# Nanobody designs against a bacterial DUF721 domain-containing protein

The target is a DUF721 domain-containing protein from bacteria.

Target sequence: MPKPTPMKPTPVHKAVEALLRDKKYQKGLRLALIEERWAEIVGEQIAKYAHVQGLEKGRLLIQCDHDVWRATLHHTKPELLGRIEQVVGKGIVKEIFLN

Starting nanobody, numbered sequentially along the chain: QVQLVETGGGLVQPGGSLRLSCTASGFTFSLSAMTWYRQAPGKQRELVAVIDSDGSDTNYTDSVRGRFTISRDNTKNMVYLQMNSLKPEDTAVYYCNVLFSNSWGQGTQVTVSS

Predicted complex (target, then binder):
Amino acid sequence: MPKPTPMKPTPVHKAVEALLRDKKYQKGLRLALIEERWAEIVGEQIAKYAHVQGLEKGRLLIQCDHDVWRATLHHTKPELLGRIEQVVGKGIVKEIFLN
Amino acid sequence: QVQLVETGGGLVQPGGSLRLSCTASGFTFSLSAMTWYRQAPGKQRELVAVIDSDGSDTNYTDSVRGRFTISRDNTKNMVYLQMNSLKPEDTAVYYCNVLFSNSWGQGTQVTVSS
């Protein structure tokens, strides 16, 4: 589609925009996006052993099945944050917490 | 776009040594953590070793710790795996990769057999 023409908001359009600005709804969408694209973010091998548990105040909670993966992700947090920004966007995850 | 070429595999007797090399392109190598994985026939691909972007931190899976050493040369865009005290259970195709990549090279076969 070519660049869309601006349109005057309708009541349904305004309701959708208000929902998208709702903090609880936004947090759920951000977490779901991360979960859906997790293997794209960390690769299929890491996704088998490291699991997204939640997103709270920009803190992404990851549970690791094995100490080797926990240690690995701990030492590569800057690369992980950069990868998350590349795949799902900036400002969604501000820090990583590993269990 | 990520391209990975593994070399240095071969046939070696138990207790022997091999040095694997990996050349990498298509990304900013000096800003990326690098990994070695291996896959034996009929098994899942498993992590072997990881090295951070400047080489200051490394980690290994328990079965190779103390026997294998990962290293890198950021001036040559290369990562290495020095494998000592090789055992038959180390027999596998070995792959390098960028830590979070799903792109794979051909790998290099390591066979440890008497």

All structures and binding effects described here come from computer predictions, not from experiments.

## Design 1: Position 100, tyrosine

Changing the nanobody's phenylalanine 100 to tyrosine, in CDR3, is predicted to impair binding. The substitution adds a hydroxyl to the aromatic ring. Neither version is placed reliably on the target, so no contact can be blamed. The starting nanobody remains the parent sequence.

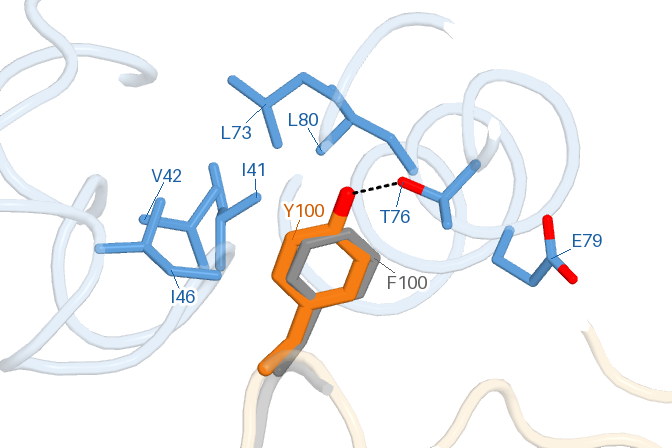
Phenylalanine 100 to tyrosine, with the old side chain in gray, the new one in orange and target residues, including Val42, Ile46, Leu73 and Glu79, in blue. Only one of the repeated predictions is pictured each time, with dashes for its possible hydrogen bonds; some don't hold up in repeat predictions, and the text doesn't count them.

## Design 2: Position 102, lysine

With asparagine 102 to lysine, also in the binder's CDR3, predicted affinity is lower. A short, neutral amide gives way to a long, positively charged side chain. The binding geometry is uncertain before and after, and Asn102 stays.

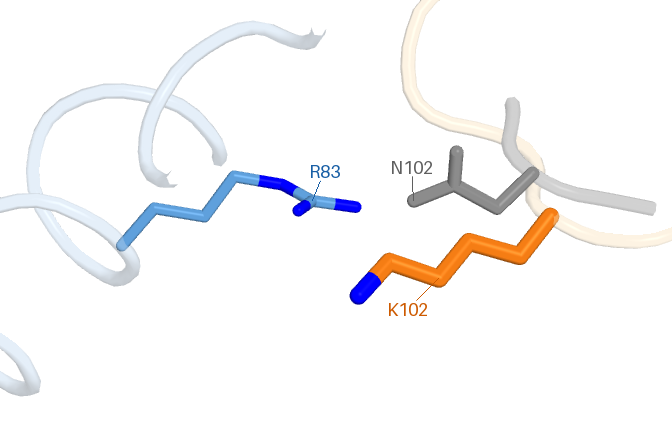
Asparagine 102 to lysine near target Arg83, with the old binder superimposed on the new pose.

## Design 3: Position 100, valine

The nanobody is predicted to bind worse with phenylalanine 100 to valine. Valine is still hydrophobic, but it has much less reach and surface than the ring. No dependable complex emerges to show whether that matters, and the substitution is dropped.

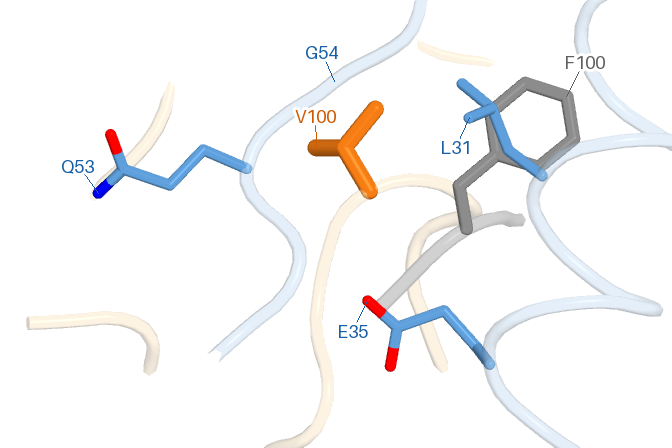
Phenylalanine 100 to valine near target Leu31, Glu35, Gln53 and Gly54, with the old binder overlaid on the new pose.

## Design 4: Position 100, tryptophan

Substituting the binder's phenylalanine 100 to tryptophan leaves predicted binding about the same. The parent has no well-defined placement, but this design does. Trp100 lies against the target's Val42, Ile46, Leu73, Thr76, Glu79, Leu80 and Arg83, and forms a hydrogen bond with Glu79.

The valine, isoleucine and leucines make a hydrophobic patch that plausibly suits a large ring, while the indole NH offers a donor to the acidic side chain. These contacts bring no predicted advantage, however, so the parent keeps Phe100.

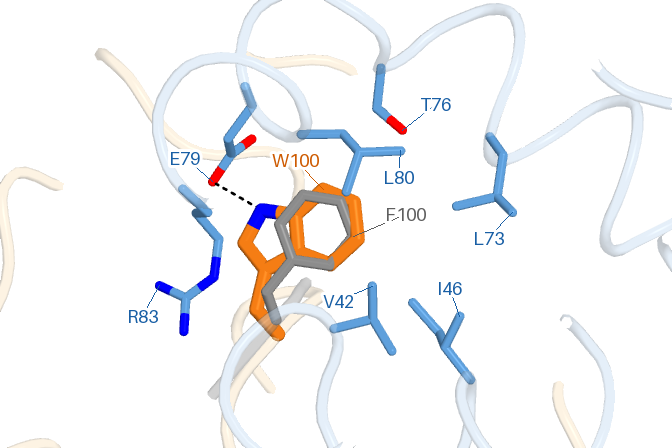
Phenylalanine 100 to tryptophan among target Val42, Ile46, Leu73, Thr76, Glu79, Leu80 and Arg83.

## Design 5: Position 100, alanine

Predicted binding is weaker for phenylalanine 100 to alanine. The binder's side chain shrinks to a methyl group, which could cover little of the patch that tryptophan reaches. Lost hydrophobic surface is only a possible explanation, since neither this design nor its parent docks convincingly. Phe100 is retained.

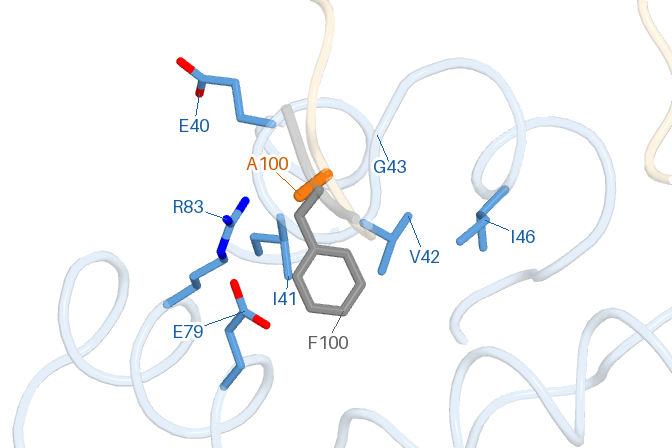
Phenylalanine 100 to alanine, shown with target residues including Ile41, Val42, Ile46 and Glu79.

## Design 6: Position 102, histidine

Asparagine 102 to histidine gives the nanobody a lower predicted affinity. Histidine can donate and accept hydrogen bonds as asparagine does, but from a bulkier ring. The placement remains too uncertain to explain the loss, and the parent is unchanged.

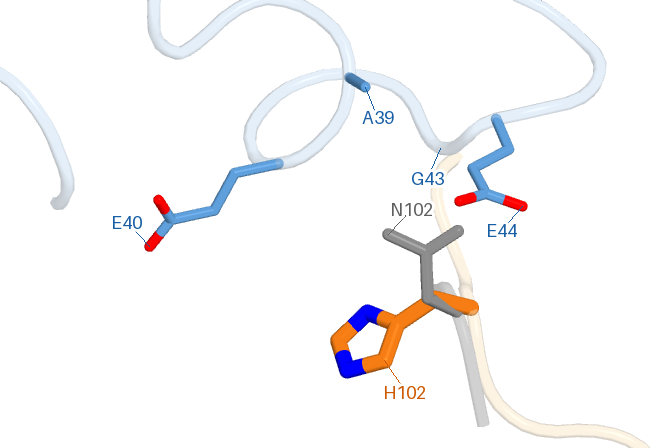
Asparagine 102 to histidine beside target Ala39, Glu40, Gly43 and Glu44.

## Design 7: Position 33, isoleucine

In the binder's CDR1, alanine 33 to isoleucine is predicted to impair binding. The substitution adds branched, nonpolar bulk with no capacity for side-chain hydrogen bonds. Neither sequence yields trustworthy contacts, and Ala33 stays in the parent.

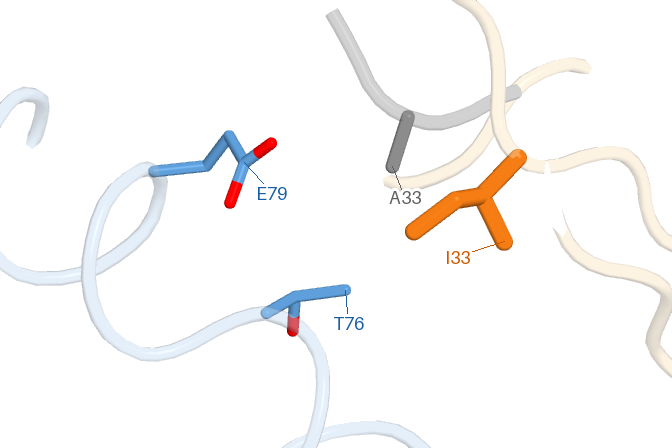
Alanine 33 to isoleucine next to target Thr76 and Glu79.

## Design 8: Position 100, leucine

For phenylalanine 100 to leucine, the predicted affinity of the nanobody is lower. Leucine preserves much of the hydrophobic character but lacks the flat aromatic face. Together with valine and alanine, it suggests that a nonpolar side chain alone is not enough here, although there is no settled pose to confirm this. The substitution is discarded.

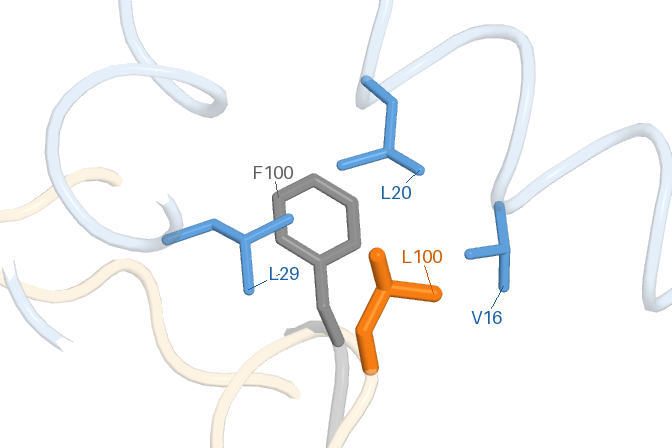
Phenylalanine 100 to leucine near target Val16, Leu20 and Leu29, with the old binder superimposed on the new pose.

## Design 9: Position 100, aspartate

A design carrying phenylalanine 100 to aspartate is predicted to bind worse. If this CDR3 position faces the patch seen with tryptophan, a carboxylate would be poorly matched to its hydrophobic residues and could be repelled by the target's Glu79. The design's own orientation is unresolved, so this is an inference. The parent keeps its ring.

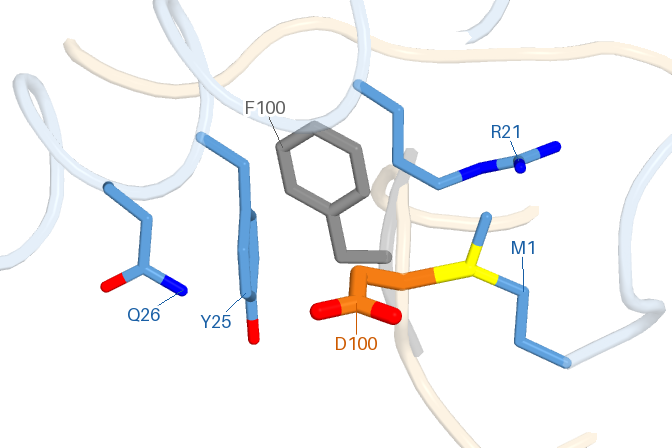
Phenylalanine 100 to aspartate near target Met1, Arg21, Tyr25 and Gln26, with the old binder aligned to the new pose.

## Design 10: Position 32, asparagine

Serine 32 to asparagine, in the nanobody's CDR1, leads to weaker predicted binding. A small hydroxyl is exchanged for a larger polar amide. Neither has an identifiable partner on the target, which leaves the result unexplained, and Ser32 is kept.

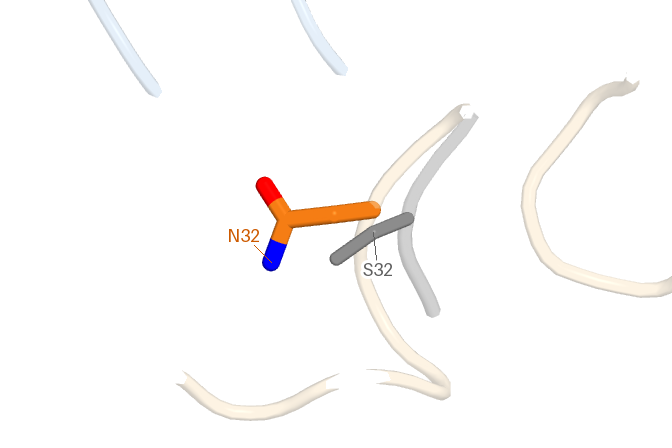
Serine 32 to asparagine, with no target residue close enough to be drawn.

## Design 11: Position 33, leucine

Predicted affinity is lower with alanine 33 to leucine in the binder. As with isoleucine, the complex is poorly defined on both sides of the change. Two large aliphatic residues now fare worse than alanine, hinting that extra hydrophobic bulk is unhelpful at this position. Leucine is not carried forward.

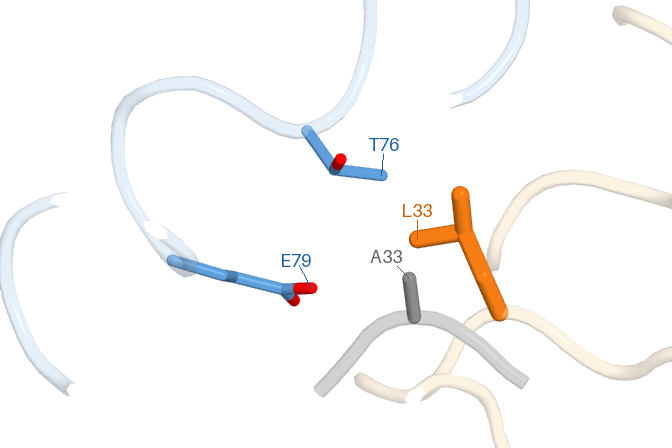
Alanine 33 to leucine alongside target Thr76 and Glu79.

## Design 12: Position 99, histidine

Changing leucine 99 to histidine is predicted to impair binding. This puts a polar ring in place of an aliphatic side chain in the nanobody's CDR3. No reliable interface is available for either version, and the parent retains Leu99.

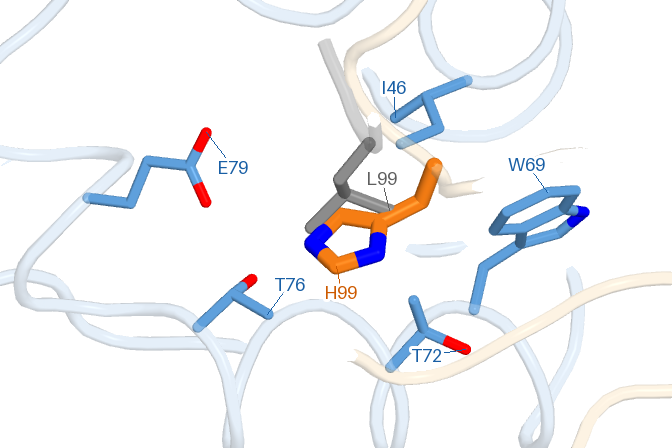
Leucine 99 to histidine among target Ile46, Trp69, Thr72, Thr76 and Glu79.

## Design 13: Position 99, aspartate

With leucine 99 to aspartate, the nanobody is predicted to bind worse. Aspartate is branched at the same point as leucine but is charged and costly to remove from water. This result and the histidine result fit a preference for a nonpolar side chain, though the poses are too doubtful to establish it. Leu99 stays.

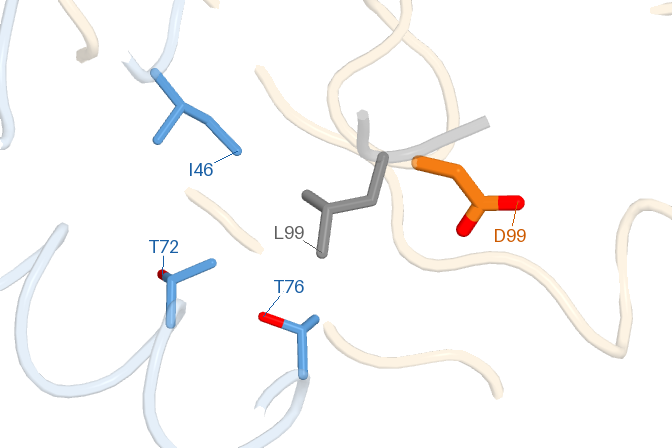
Leucine 99 to aspartate near target Ile46, Thr72 and Thr76.

## Design 14: Position 100, glutamate

Phenylalanine 100 to glutamate makes the nanobody's predicted binding weaker. Glutamate carries its charge one carbon farther out than aspartate, and it too falls short of the aromatic ring. The prediction again fails to settle on a binding site, and the starting sequence remains the parent.

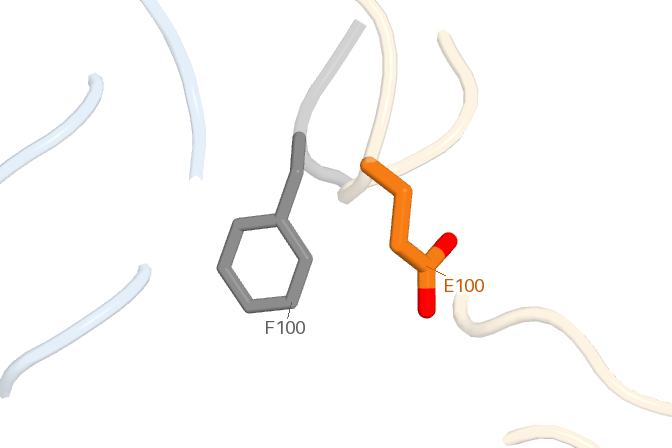
Glutamate replacing phenylalanine 100, with the old binder overlaid on the new pose and no target residue near enough to be drawn.

## Design 15: Position 33, threonine

Alanine 33 to threonine is predicted to improve binding. Where the parent has no dependable placement, this design adopts a defined one. The binder's Thr33 rests against the target's Thr76 and hydrogen-bonds to Glu79 through both its side chain and its backbone.

Threonine combines a methyl group for packing with a hydroxyl that can donate to a carboxylate. Isoleucine is also branched at the beta carbon, yet both it and leucine are predicted to bind worse than alanine. The benefit therefore probably comes from a hydrogen-bond donor on a compact side chain. This design becomes the parent sequence.

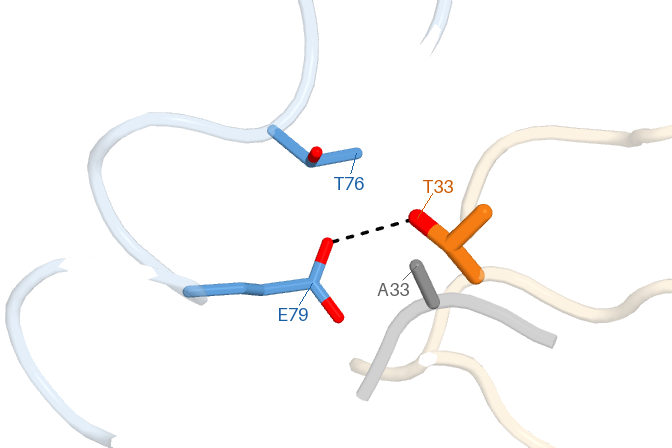
Alanine 33 to threonine at target Thr76 and Glu79.

## Design 16: Position 52, phenylalanine

With aspartate 52 to phenylalanine, in the binder's CDR2, predicted affinity is much higher. Asp52 makes no consistent contact with the target, whereas Phe52 packs against Thr72, His75 and Thr76. Elsewhere, the binder's Leu99 gains a contact with the target's Trp69.

These two threonines and the histidine lie along one face of a target helix, where their methyl groups and ring offer a surface for an aromatic side chain. The large gain probably reflects covering that surface, and perhaps also removing an unpaired charge from the interface. Phe52 joins Thr33 in the parent sequence.

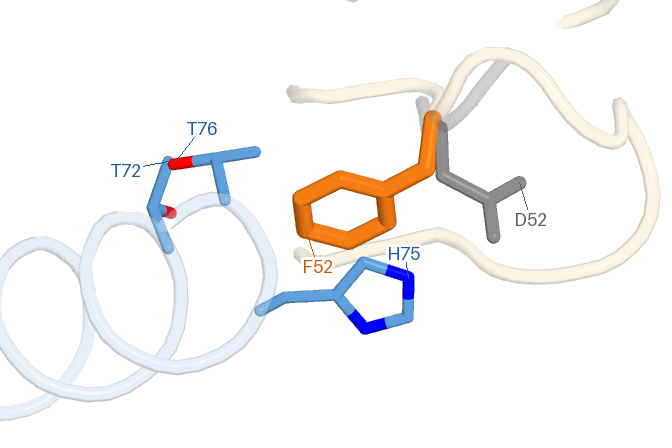
Aspartate 52 to phenylalanine against target Thr72, His75 and Thr76.

## Design 17: Position 99, proline

Predicted binding is far weaker after leucine 99 to proline. In the parent, the binder's Leu99 nestles among the target's Ile46, Trp69, Thr72 and Thr76. With proline, the nanobody no longer has a reliable position on the target.

Proline has less reach than leucine, lacks a backbone NH and restricts the chain's shape, so it may both remove packing and distort CDR3. The earlier losses with histidine and aspartate are also consistent with this largely nonpolar site favoring leucine. The parent is unchanged.

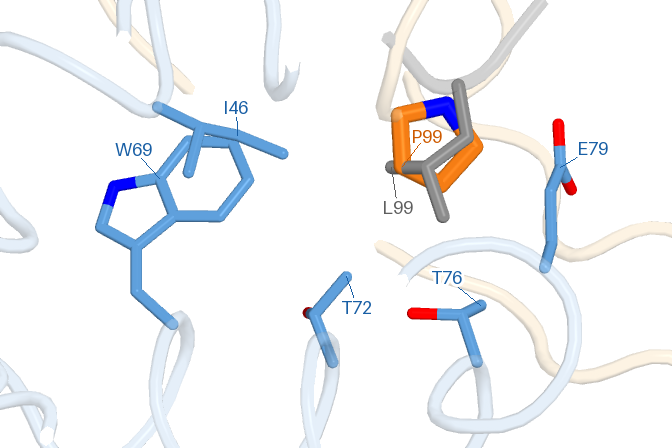
Leucine 99 to proline among target Ile46, Trp69, Thr72, Thr76 and Glu79.

## Design 18: Position 101, threonine

The nanobody is predicted to bind better with serine 101 to threonine, in CDR3. Ser101 only grazes the target's Gly43, and Thr101 makes similarly faint contact with Val42 and Gly43. The neighboring residues change too: the binder's Phe100 gains packing against the target's Thr76, while the binder's Asn102 loses a hydrogen bond to the backbone of the target's Ala39.

The direct contacts are too slight to account for the gain. Threonine's branched side chain may instead bias the loop toward a shape that seats Phe100 better. Thr101 is carried into the parent sequence.

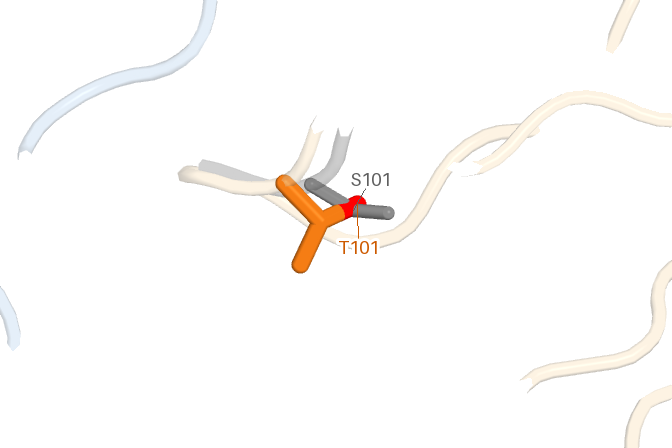
Serine 101 to threonine, with no target residue within drawing range.

## Design 19: Position 52, tyrosine

Predicted affinity is essentially unchanged by phenylalanine 52 to tyrosine. Both binder side chains lie against the target's Thr72, His75 and Thr76, and the added hydroxyl makes no new hydrogen bond to the target. The shared ring appears to be what matters, and the parent keeps Phe52.

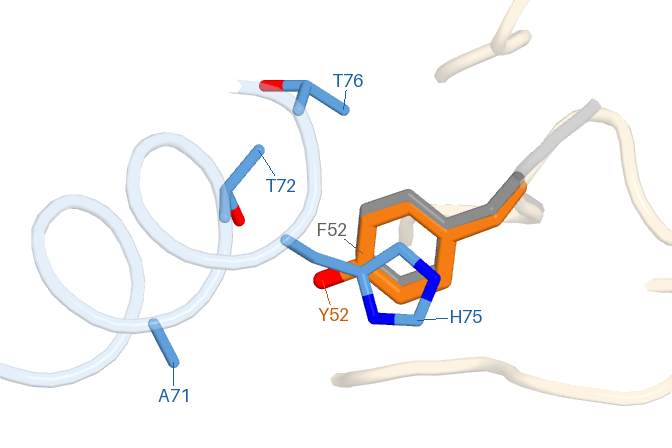
Phenylalanine 52 to tyrosine beside target Ala71, Thr72, His75 and Thr76.

## The final sequence

Design 18 is the best overall, combining alanine 33 to threonine, aspartate 52 to phenylalanine and serine 101 to threonine. Its predicted binding is much stronger than that of the starting nanobody, and its interface is modelled with confidence.

Final nanobody: QVQLVETGGGLVQPGGSLRLSCTASGFTFSLSTMTWYRQAPGKQRELVAVIFSDGSDTNYTDSVRGRFTISRDNTKNMVYLQMNSLKPEDTAVYYCNVLFTNSWGQGTQVTVSS

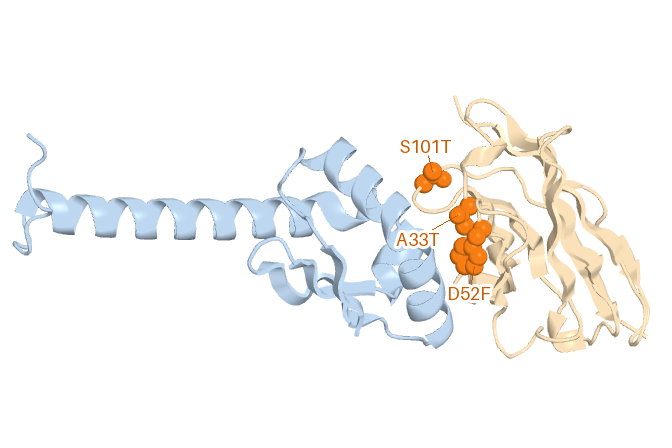
The whole final complex, with the target in pale blue, the binder in pale orange and the side chains that differ from the start as orange spheres.

## What the predictions favor

The predictions favor a binder that covers a mostly helical target surface with aromatic and aliphatic side chains, supported by hydrogen bonds at the edges. The target's Thr76 is central, touched by the binder's Thr33, Phe52, Leu99 and Phe100.

In CDR3, binder position 99 favors leucine against the target's Ile46, Trp69, Thr72 and Thr76. Position 100 favors a large hydrophobic ring over the patch formed by the target's Val42, Ile46, Leu73 and Leu80, with phenylalanine and tryptophan about equal. Threonine is preferred to serine at 101, possibly through loop shape. The binder's Asn102 lies against the target's Gly43 and Glu44 and hydrogen-bonds to the backbone of Glu44.

Binder position 52 favors phenylalanine or tyrosine along the target's Thr72, His75 and Thr76, and replacing its aspartate gives the largest predicted gain. Position 33 favors a small hydrogen-bond donor, threonine, facing the target's Glu79.

Other binder residues extend the interface, although their preferences are untested. In CDR2, Val50 meets the target's Thr72 and Asp57 meets its His75. From the framework, Tyr37 and Leu47 contact the target's Trp69, while Tyr37, Arg45 and Trp104 pack around its Gln45. The binder's Gln44 and the backbone of its Arg45 hydrogen-bond to the target's Tyr49.

The clearest change to avoid is proline at binder position 99, which undoes a well-defined modelled interface. The predictions also disfavor histidine or aspartate at 99; tyrosine or smaller aliphatic or acidic residues at 100; lysine or histidine at 102; isoleucine or leucine at 33; and asparagine at 32. Those substitutions were made in a parent with no reliable pose, so the structural reasons for avoiding them are less certain.